# Designing a minibinder for a marmot galectin

The target is a galectin from Marmota, or possibly one domain of it: MSGELEMTKLDLKPGTTLKIKGRIADEADGFVINLGHGTDKLGLHFNPRFKESTIVCNTRDGNWGKEHRDSHLCFSPGSETKVTLAFHSDEFKVELPDGYELTFPNRLGYSHLSYLCVKGGLQVSSLKLN

The starting binder is: VSDDRVEFIFERDAEPATPVSANSFRLELGGRPVDVRYRPADPAPVTFDVRFDDDGALVIRRRRRR

The two are predicted to dock like this:
């Protein structure tokens, strides 16, 4: 059961932490966590890709920005996982299940986030917002 | 057969959620309405359990039976 979880009309400010737990589907090719203002306005597109053994991060402002790639992939199909995302004025910080921290700059200068989407092969069991 | 369960935890400034449909609910965070939505719609019956925990966090549990 892969689906999309969507939250709209948020007002997440710098210092906000989002913790997402779930199970990665057995057949998943990856999953996506998007933060921004809508489907075409993303401050962080966080996309672990299993076949490429990489985590792709990007922005979207109508068009996709330049990909940032991190080879520290500690997600696997069929496993339980957790991701902690922190929004700061200058950057996003993403803590992976093994404690590794990925940093991605706040390229678009967002002062708040109104949109969250989780999609692809991550079946969310818990979402915690501070 | 096991139930699918999802738990939402809002630690600050939340008012209780109101289910809108089997795949969506609305709550207030910091005095603003926030919409939560699953896609696609789940054909199985869904229940919501909404409460505050001992620390004052709003906890919403969505449970689908199969």
């Amino acid at each position: 059961m892969s689906g999309e979880l969507e939250m709209t009309k948020l007002d997440l400010k710098p210092g906000t932490t989002l913790k997402i737990k779930g199970r990665i589907a057995d057949e998943a090719d990856g999953f996506v966590i998007n933060l921004g203002h809508g489907t075409d306005k993303l401050g962080l597109h966080f996309n672990p890709r299993f076949k490429e053994s990489t985590i792709v991060c990007n922005t979207r402002d109508g068009n996709w920005g330049k990909e940032h790639r991190d080879s520290h992939l500690c997600f696997s199909p069929g496993s339980e996982t957790k991701v902690t995302l922190a929004f700061h004025s200058d950057e996003f910080k993403v803590e992976l299940p093994d404690g590794y921290e990925l940093t991605f700059p706040n390229r678009l200068g967002y002062s708040h986030l109104s949109y969250l989407c989780v999609k692809g092969g991550l079946q969310v069991s818990s979402l915690k917002l501070n | 057969v096991s139930d699918d369960r999802v738990e939402f935890i809002f630690e600050r400034d939340a008012e209780p959620a109101t289910p809108v449909s089997a795949n969506s609910f609305r709550l207030e965070l910091g005095g603003r309405p926030v919409d939560v939505r699953y896609r696609p719609a789940d054909p199985a019956p869904v229940t919501f359990d909404v409460r505050f925990d001992d620390d004052g966090a709003l906890v919403i549990r969505r449970r689908r039976r199969r």

The structures and changes in binding described here are all predicted, and none is measured.

## The binder's fourth strand and its surroundings

What happens on swapping the binder's loop residue Pro43 to Ala? Computed binding goes up, and this mutant becomes the best design so far. Neither residue keeps contact with the target, but the binder settles differently. Its Tyr38 now rests against target Gly3 and Glu4, and its Ala41 against target Ser2, while its Val6 leaves target Val124 and its Glu7 loses backbone hydrogen bonds to target Ser125 and Leu127. Removing a rigid proline may let the loop approach the target's N-terminus.

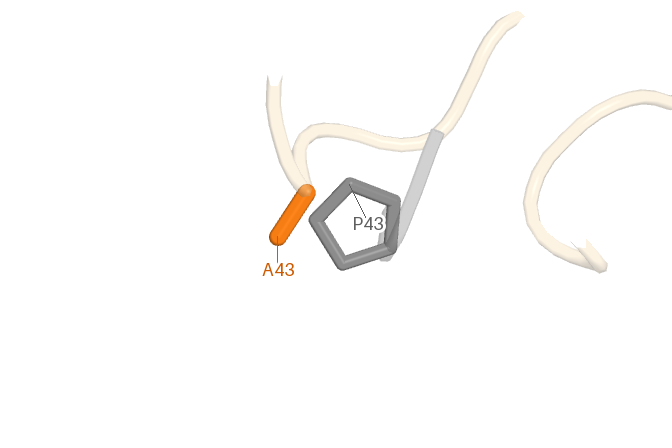
Pro43 to Ala, with the old side chain gray and the new one orange; target residues, blue in close-ups, are too distant to appear here. Throughout, dashed lines are the polar contacts of just the one model drawn; a bond that most other predictions lack is treated as absent in the text.

With Ala43 in place, how does the binder take Val36 to Leu, Arg37 to Asp, Asp53 to Gly and Ala57 to Val? It is predicted to bind far worse. In the fourth strand, Leu36 reaches target Leu5 as well as Met7, but Asp37 keeps only the backbone bond to target Glu6, giving up the salt bridge. In later strands, Gly53 loses a salt bridge to target Lys128, and Val57 loses alanine's contacts with target Lys128 and Asn130. The lost charge pairs are plausible causes, though no swap is isolated.

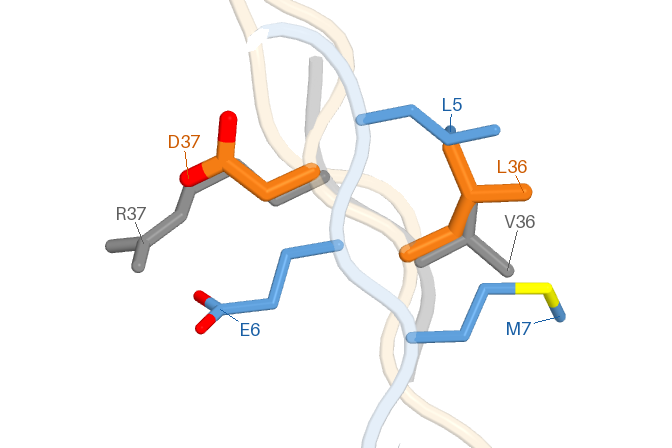
Arg37 to Asp and Val36 to Leu, beside target Leu5, Glu6 and Met7.

What about the single loop swap Ala41 to Pro? Computed binding goes down sharply. Alanine lies against target Met1 and Ser2, whereas proline meets Ser2, Gly3 and Gln123, and binder Tyr38 loses its hold on target Gly3. The proline ring may constrain the loop in a shape that suits this end of the target poorly.

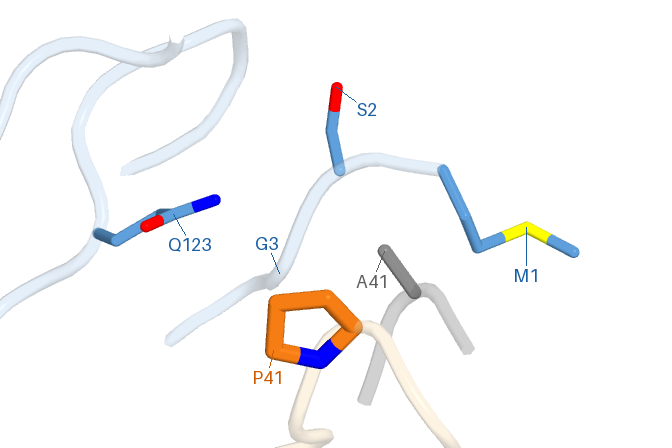
Ala41 to Pro, with target Met1, Ser2, Gly3 and Gln123.

How does a binder with Leu29 to Tyr, Asp35 to Ser, Val36 to Arg and Arg61 to Ser fare? It is much less likely to bind, by the model, and cannot be placed reliably on the target. Leu29 and Arg61 only graze the target in the best design so far, but Asp35 pairs with target Lys9 and Val36 sits against target Met7. Removing that acid and putting a charge beside methionine could both contribute.

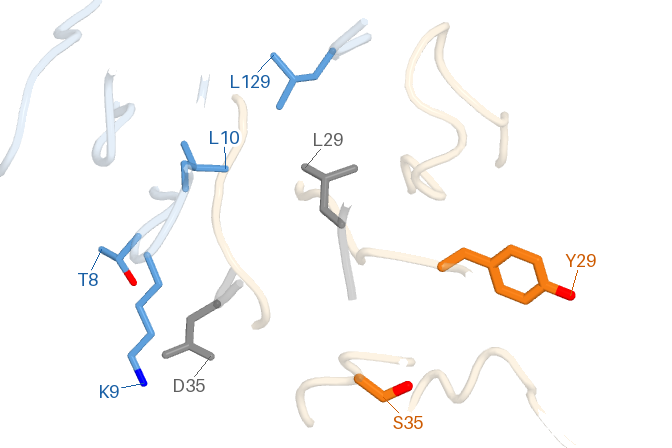
Leu29 to Tyr and Asp35 to Ser, overlaid on the earlier pose with target Thr8, Lys9, Leu10 and Leu129.

Does Pro33 to Arg, in the binder's fourth strand, make a difference? The swap is predicted to be damaging. Either residue merely brushes target Lys9, but the binder shifts, losing the salt bridge from its Arg32 to target Asp11 while its Val6 and Glu7 regain their starting contacts. The contact at position 33 itself does not explain the decline.

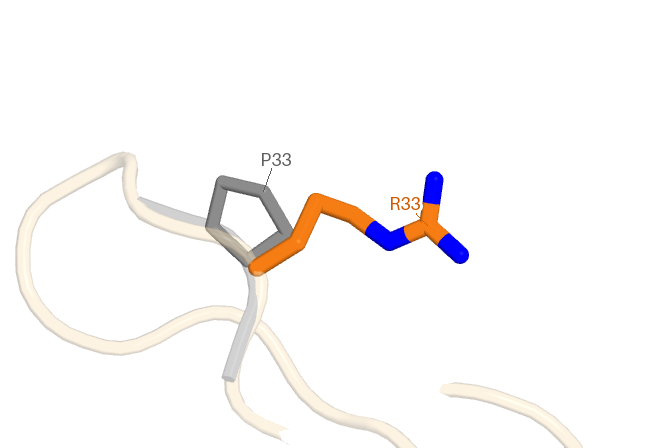
Pro33 to Arg, with no target residue near enough to draw.

Is one acid as good as another when binder Asp35 goes to Glu? The mutant underperforms badly in silico. The backbone hydrogen bond to target Thr8 survives, but the salt bridge and close contact with target Lys9 disappear, and the pose changes. Since the charge is the same, the shorter reach of aspartate seems to be what suits this lysine.

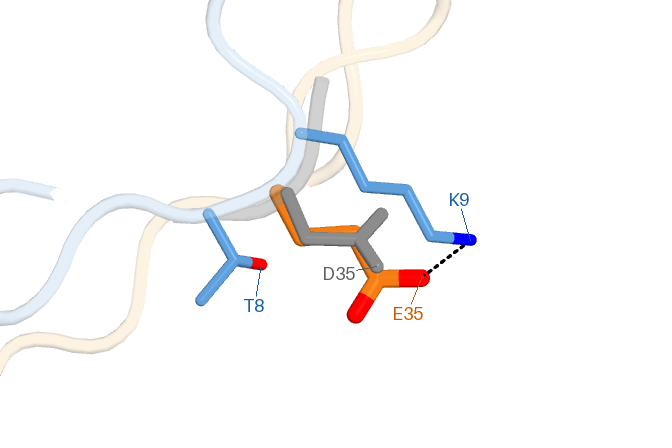
Asp35 to Glu, next to target Thr8 and Lys9.

## The rim of the interface and the fold behind it

What comes of Ser21 to Asp, in a binder loop? Computed binding goes down. Neither side chain has a lasting contact with the target, so the effect is presumably indirect. The binder moves, gaining contacts along its first strand while its Asp53 parts from target Lys128 and its Ala57 from target Lys128 and Asn130.

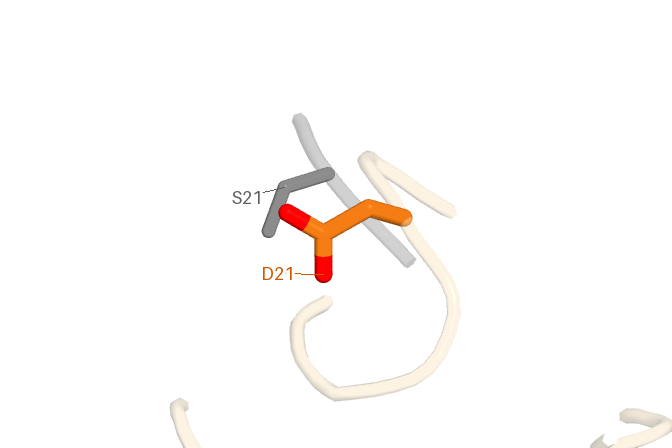
Ser21 to Asp, with no target residue within drawing range.

And if the binder takes Arg26 to Asp, Leu29 to Val, Ala41 to Gly and Leu58 to Gly together? The set is predicted to be highly damaging, and no dependable complex emerges. Arg26 lies near target Lys9, so an acid there might ease repulsion. However, Ala41 touches target Met1 and Ser2, and Leu58 bonds to the backbone of target Leu129. Glycines could loosen that loop and strand, although the blame cannot be divided among the swaps.

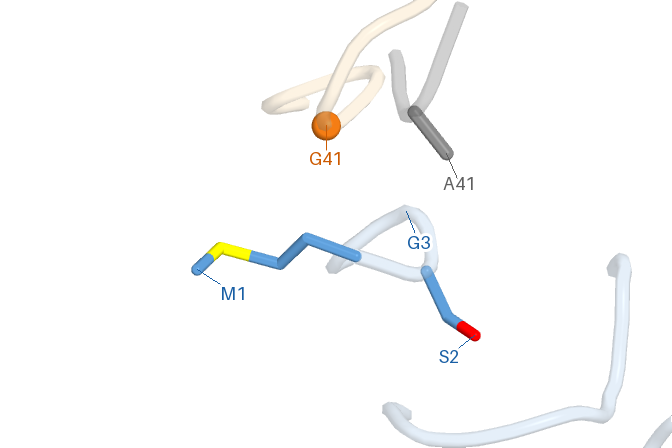
Ala41 to Gly, with target Met1, Ser2 and Gly3.

What if Pro33 to Arg returns, alongside Val46 to Ala, Phe48 to Trp and Arg64 to Val in the binder's fifth and sixth strands? This mutant is predicted to bind better and becomes the best design so far, carrying all four swaps forward. Arg33 still only skims target Lys9, Trp48 loses phenylalanine's faint touch on target Val124, and positions 46 and 64 have no stable target contact before or after.

As the pose adjusts, binder Val6 settles against target Val124 and Ser125, and binder Glu7 bonds to the Ser125 backbone. Similar gains appear in losing mutants, so they are not a sufficient explanation. Because Arg33 alone is unfavorable, the benefit seems to need at least one of its companions, perhaps acting through the binder's fold.

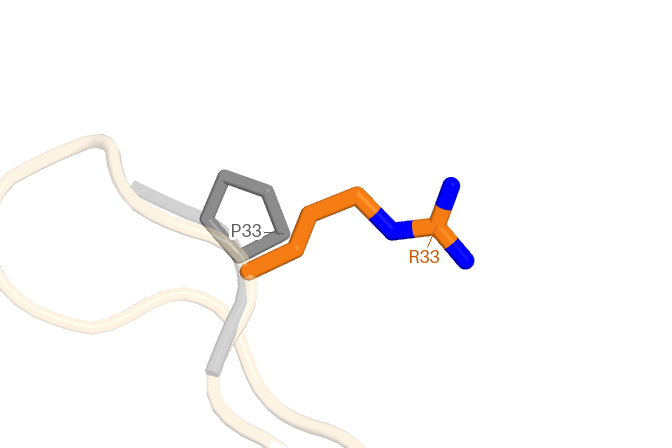
Pro33 to Arg in the combined mutant, with no target residue close enough to show.

## The strands along the target's two terminal segments

Where do the binder swaps Phe10 to Val, Arg12 to Tyr, Val36 to Met and Arg39 to Leu lead? Computed binding goes down steeply, and the binder's placement becomes uncertain. Before the swaps, Phe10 spans target Met7 and Leu129, Val36 also meets Met7, and Arg12 leans on target Asn130. Arg39 forms a salt bridge with target Glu4. Valine probably covers less of the hydrophobic patch than phenylalanine, and leucine cannot supply arginine's charge.

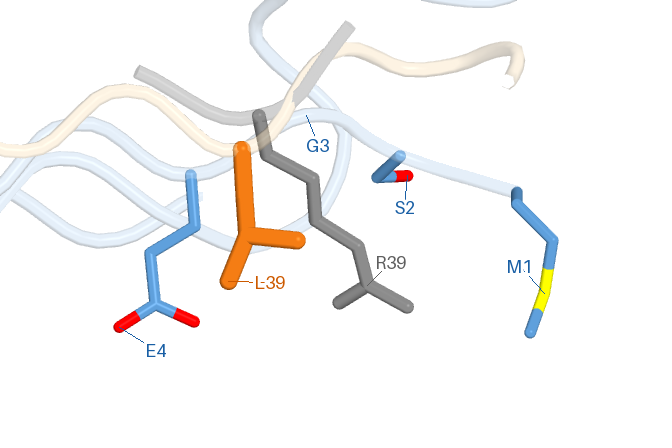
Arg39 to Leu, facing target Met1, Ser2, Gly3 and Glu4.

How does the binder's fourth strand respond to Arg32 to Gly, Arg33 to Trp, Val34 to Asp and Val36 to Trp? The model finds this mutant far less likely to bind and gives it no trustworthy pose. The original valines, whose branched side chains suit a strand, lie against target Leu10 and Met7. An acid is a poor partner for leucine, and tryptophan may crowd the methionine. Glycine also removes the Arg32 side chain from beside target Asp11.

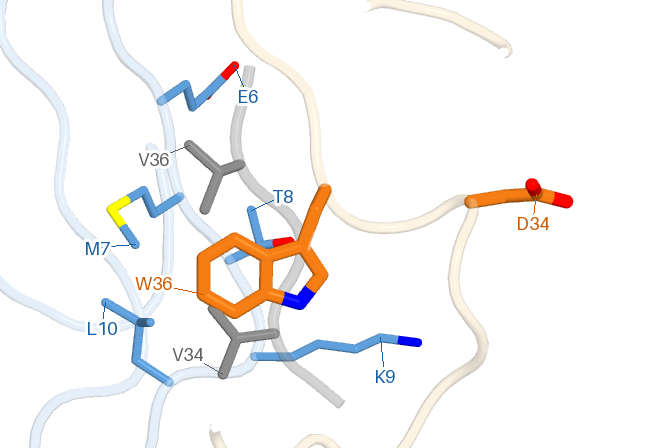
Val36 to Trp and Val34 to Asp, along target Glu6 through Leu10.

What does Arg5 to Gly do, in the loop before the binder's first strand? The mutant underperforms in silico. Both residues make only glancing contact with target Ser125, so the contacts offer no explanation. Extra flexibility at the entrance to the strand is one possibility.

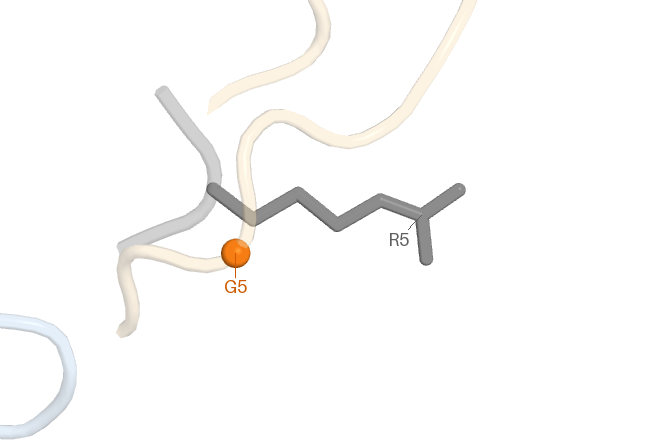
Arg5 to Gly, with no target residue near enough to appear.

What follows from Ser2 to Asp, Glu11 to Asp, Tyr38 to Arg and Arg62 to Phe in the binder? It is predicted to bind much worse, with no convincing arrangement on the target. Positions 2 and 62 do not engage the target in the best design so far, which points tentatively to the others. Glu11 forms a salt bridge with target Lys128 and Tyr38 covers target Gly3, so a shorter acid or a missing ring could matter.

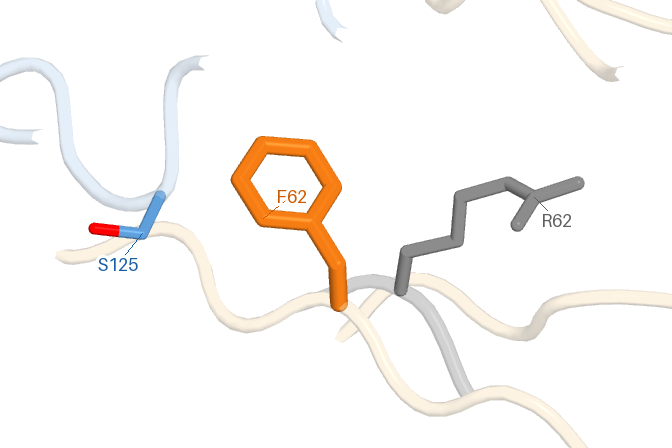
Arg62 to Phe, overlaid on the earlier pose near target Ser125.

Suppose binder Glu11 to Asp comes instead with Arg12 to Asp, Tyr38 to Phe and Ala41 to Pro? Computed binding again goes down a long way. Asp11 keeps the salt bridge to target Lys128 but no longer nestles against it, and Asp12 lets go of target Asn130. Phe38 trades target Gly3 for Leu5, and Pro41 has no persistent contact. The unchanged binder Arg39 loses its contact with target Met1, backbone bond to Gly3 and salt bridge to Glu4, suggesting that both ends of the interface loosen.

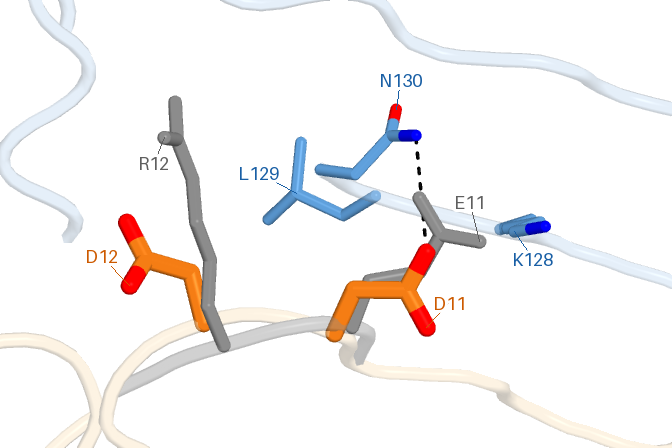
Glu11 to Asp and Arg12 to Asp, with target Lys128, Leu129 and Asn130.

How do Glu11 to His, Arg32 to Asn, Val34 to Thr and Arg39 to Ile affect the binder? Together they are predicted to be very damaging. Asn32 hydrogen-bonds to target Asp11, and Thr34 bonds to the backbone of target Lys9 while staying against Leu10. Yet His11 lacks the salt bridge to target Lys128, and Ile39 lacks the one to target Glu4, along with the contacts to Met1 and Gly3. The new hydrogen bonds apparently fail to offset these losses.

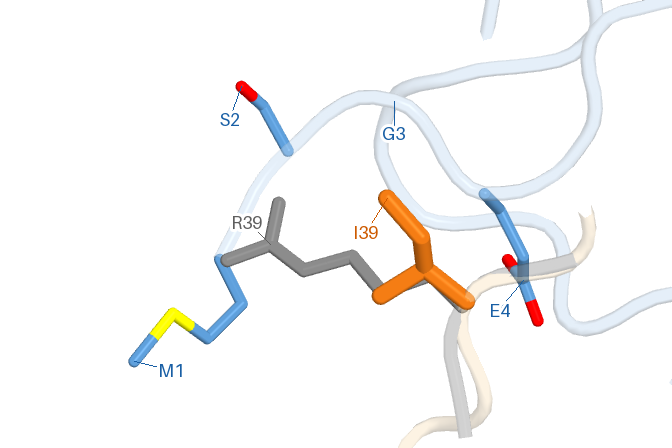
Arg39 to Ile, beside target Met1, Ser2, Gly3 and Glu4.

What of Ser2 to Asp, Val6 to Ile, Glu7 to Arg and Glu11 to Pro, in and around the binder's first strand? This mutant is predicted to bind worse. Asp2 stays clear of the target, while Ile6 and Arg7 preserve their predecessors' contacts. Pro11 touches target Leu129 but loses the backbone bond to it, as well as the contacts with Lys128 and Asn130. Lacking both a charge and a backbone NH, proline is the likeliest cause, though it is not tested alone.

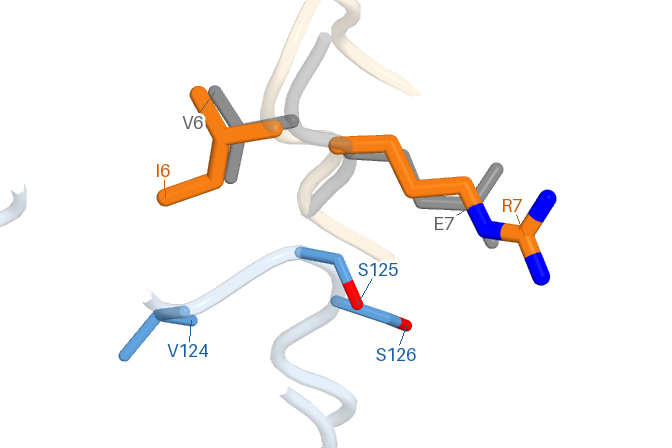
Glu7 to Arg and Val6 to Ile, along target Val124, Ser125 and Ser126.

## The interface as a whole

The best design overall carries Pro33 to Arg, Pro43 to Ala, Val46 to Ala, Phe48 to Trp and Arg64 to Val, and is predicted to bind far better than the start.

Its sequence is: VSDDRVEFIFERDAEPATPVSANSFRLELGGRRVDVRYRPADAAPATWDVRFDDDGALVIRRRVRR

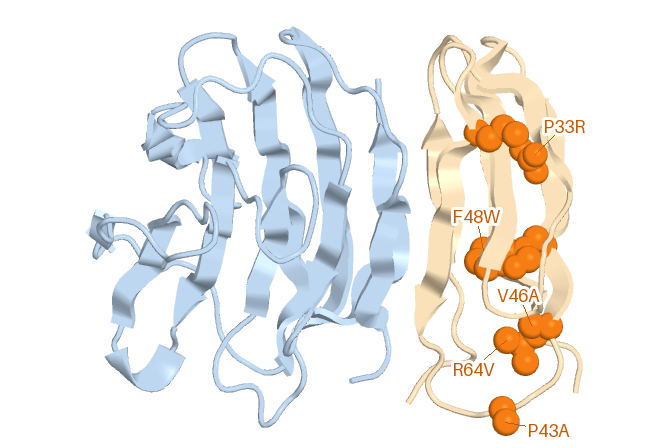
The final complex, with the target pale blue, the binder pale orange and the side chains that differ from the start as orange spheres.

The predictions favor a binder that pairs backbone to backbone with both terminal segments of this target. Binder residues 7, 9 and 11 bond to target Ser125, Leu127 and Leu129, while binder residues 35, 37 and 39 bond to target Thr8, Glu6, Glu4 and Gly3. Hydrophobic side chains accompany this pairing: the binder's aromatic Phe8 and Phe10 cover target Leu5, Met7, Leu127 and Leu129, and its compact Val6, Val34 and Val36 meet target Val124, Leu10 and Met7, respectively.

They also favor complementary charges, with binder Glu11 and Asp35 opposite target Lys128 and Lys9, and binder Arg37 and Arg39 opposite target Glu6 and Glu4. The evidence is clearest for Asp35, where even glutamate does much worse; the others change only in groups.

By the model, it is best to avoid proline at binder position 41, glycine at 5 and aspartate at 21. Larger residues at 36 and replacements for Glu11 or Arg39 are also suspect, though always tried with other swaps. The predicted gains come from positions with little or no target contact, which suggests preserving the contacting side chains and varying the loops and fold that hold them in place.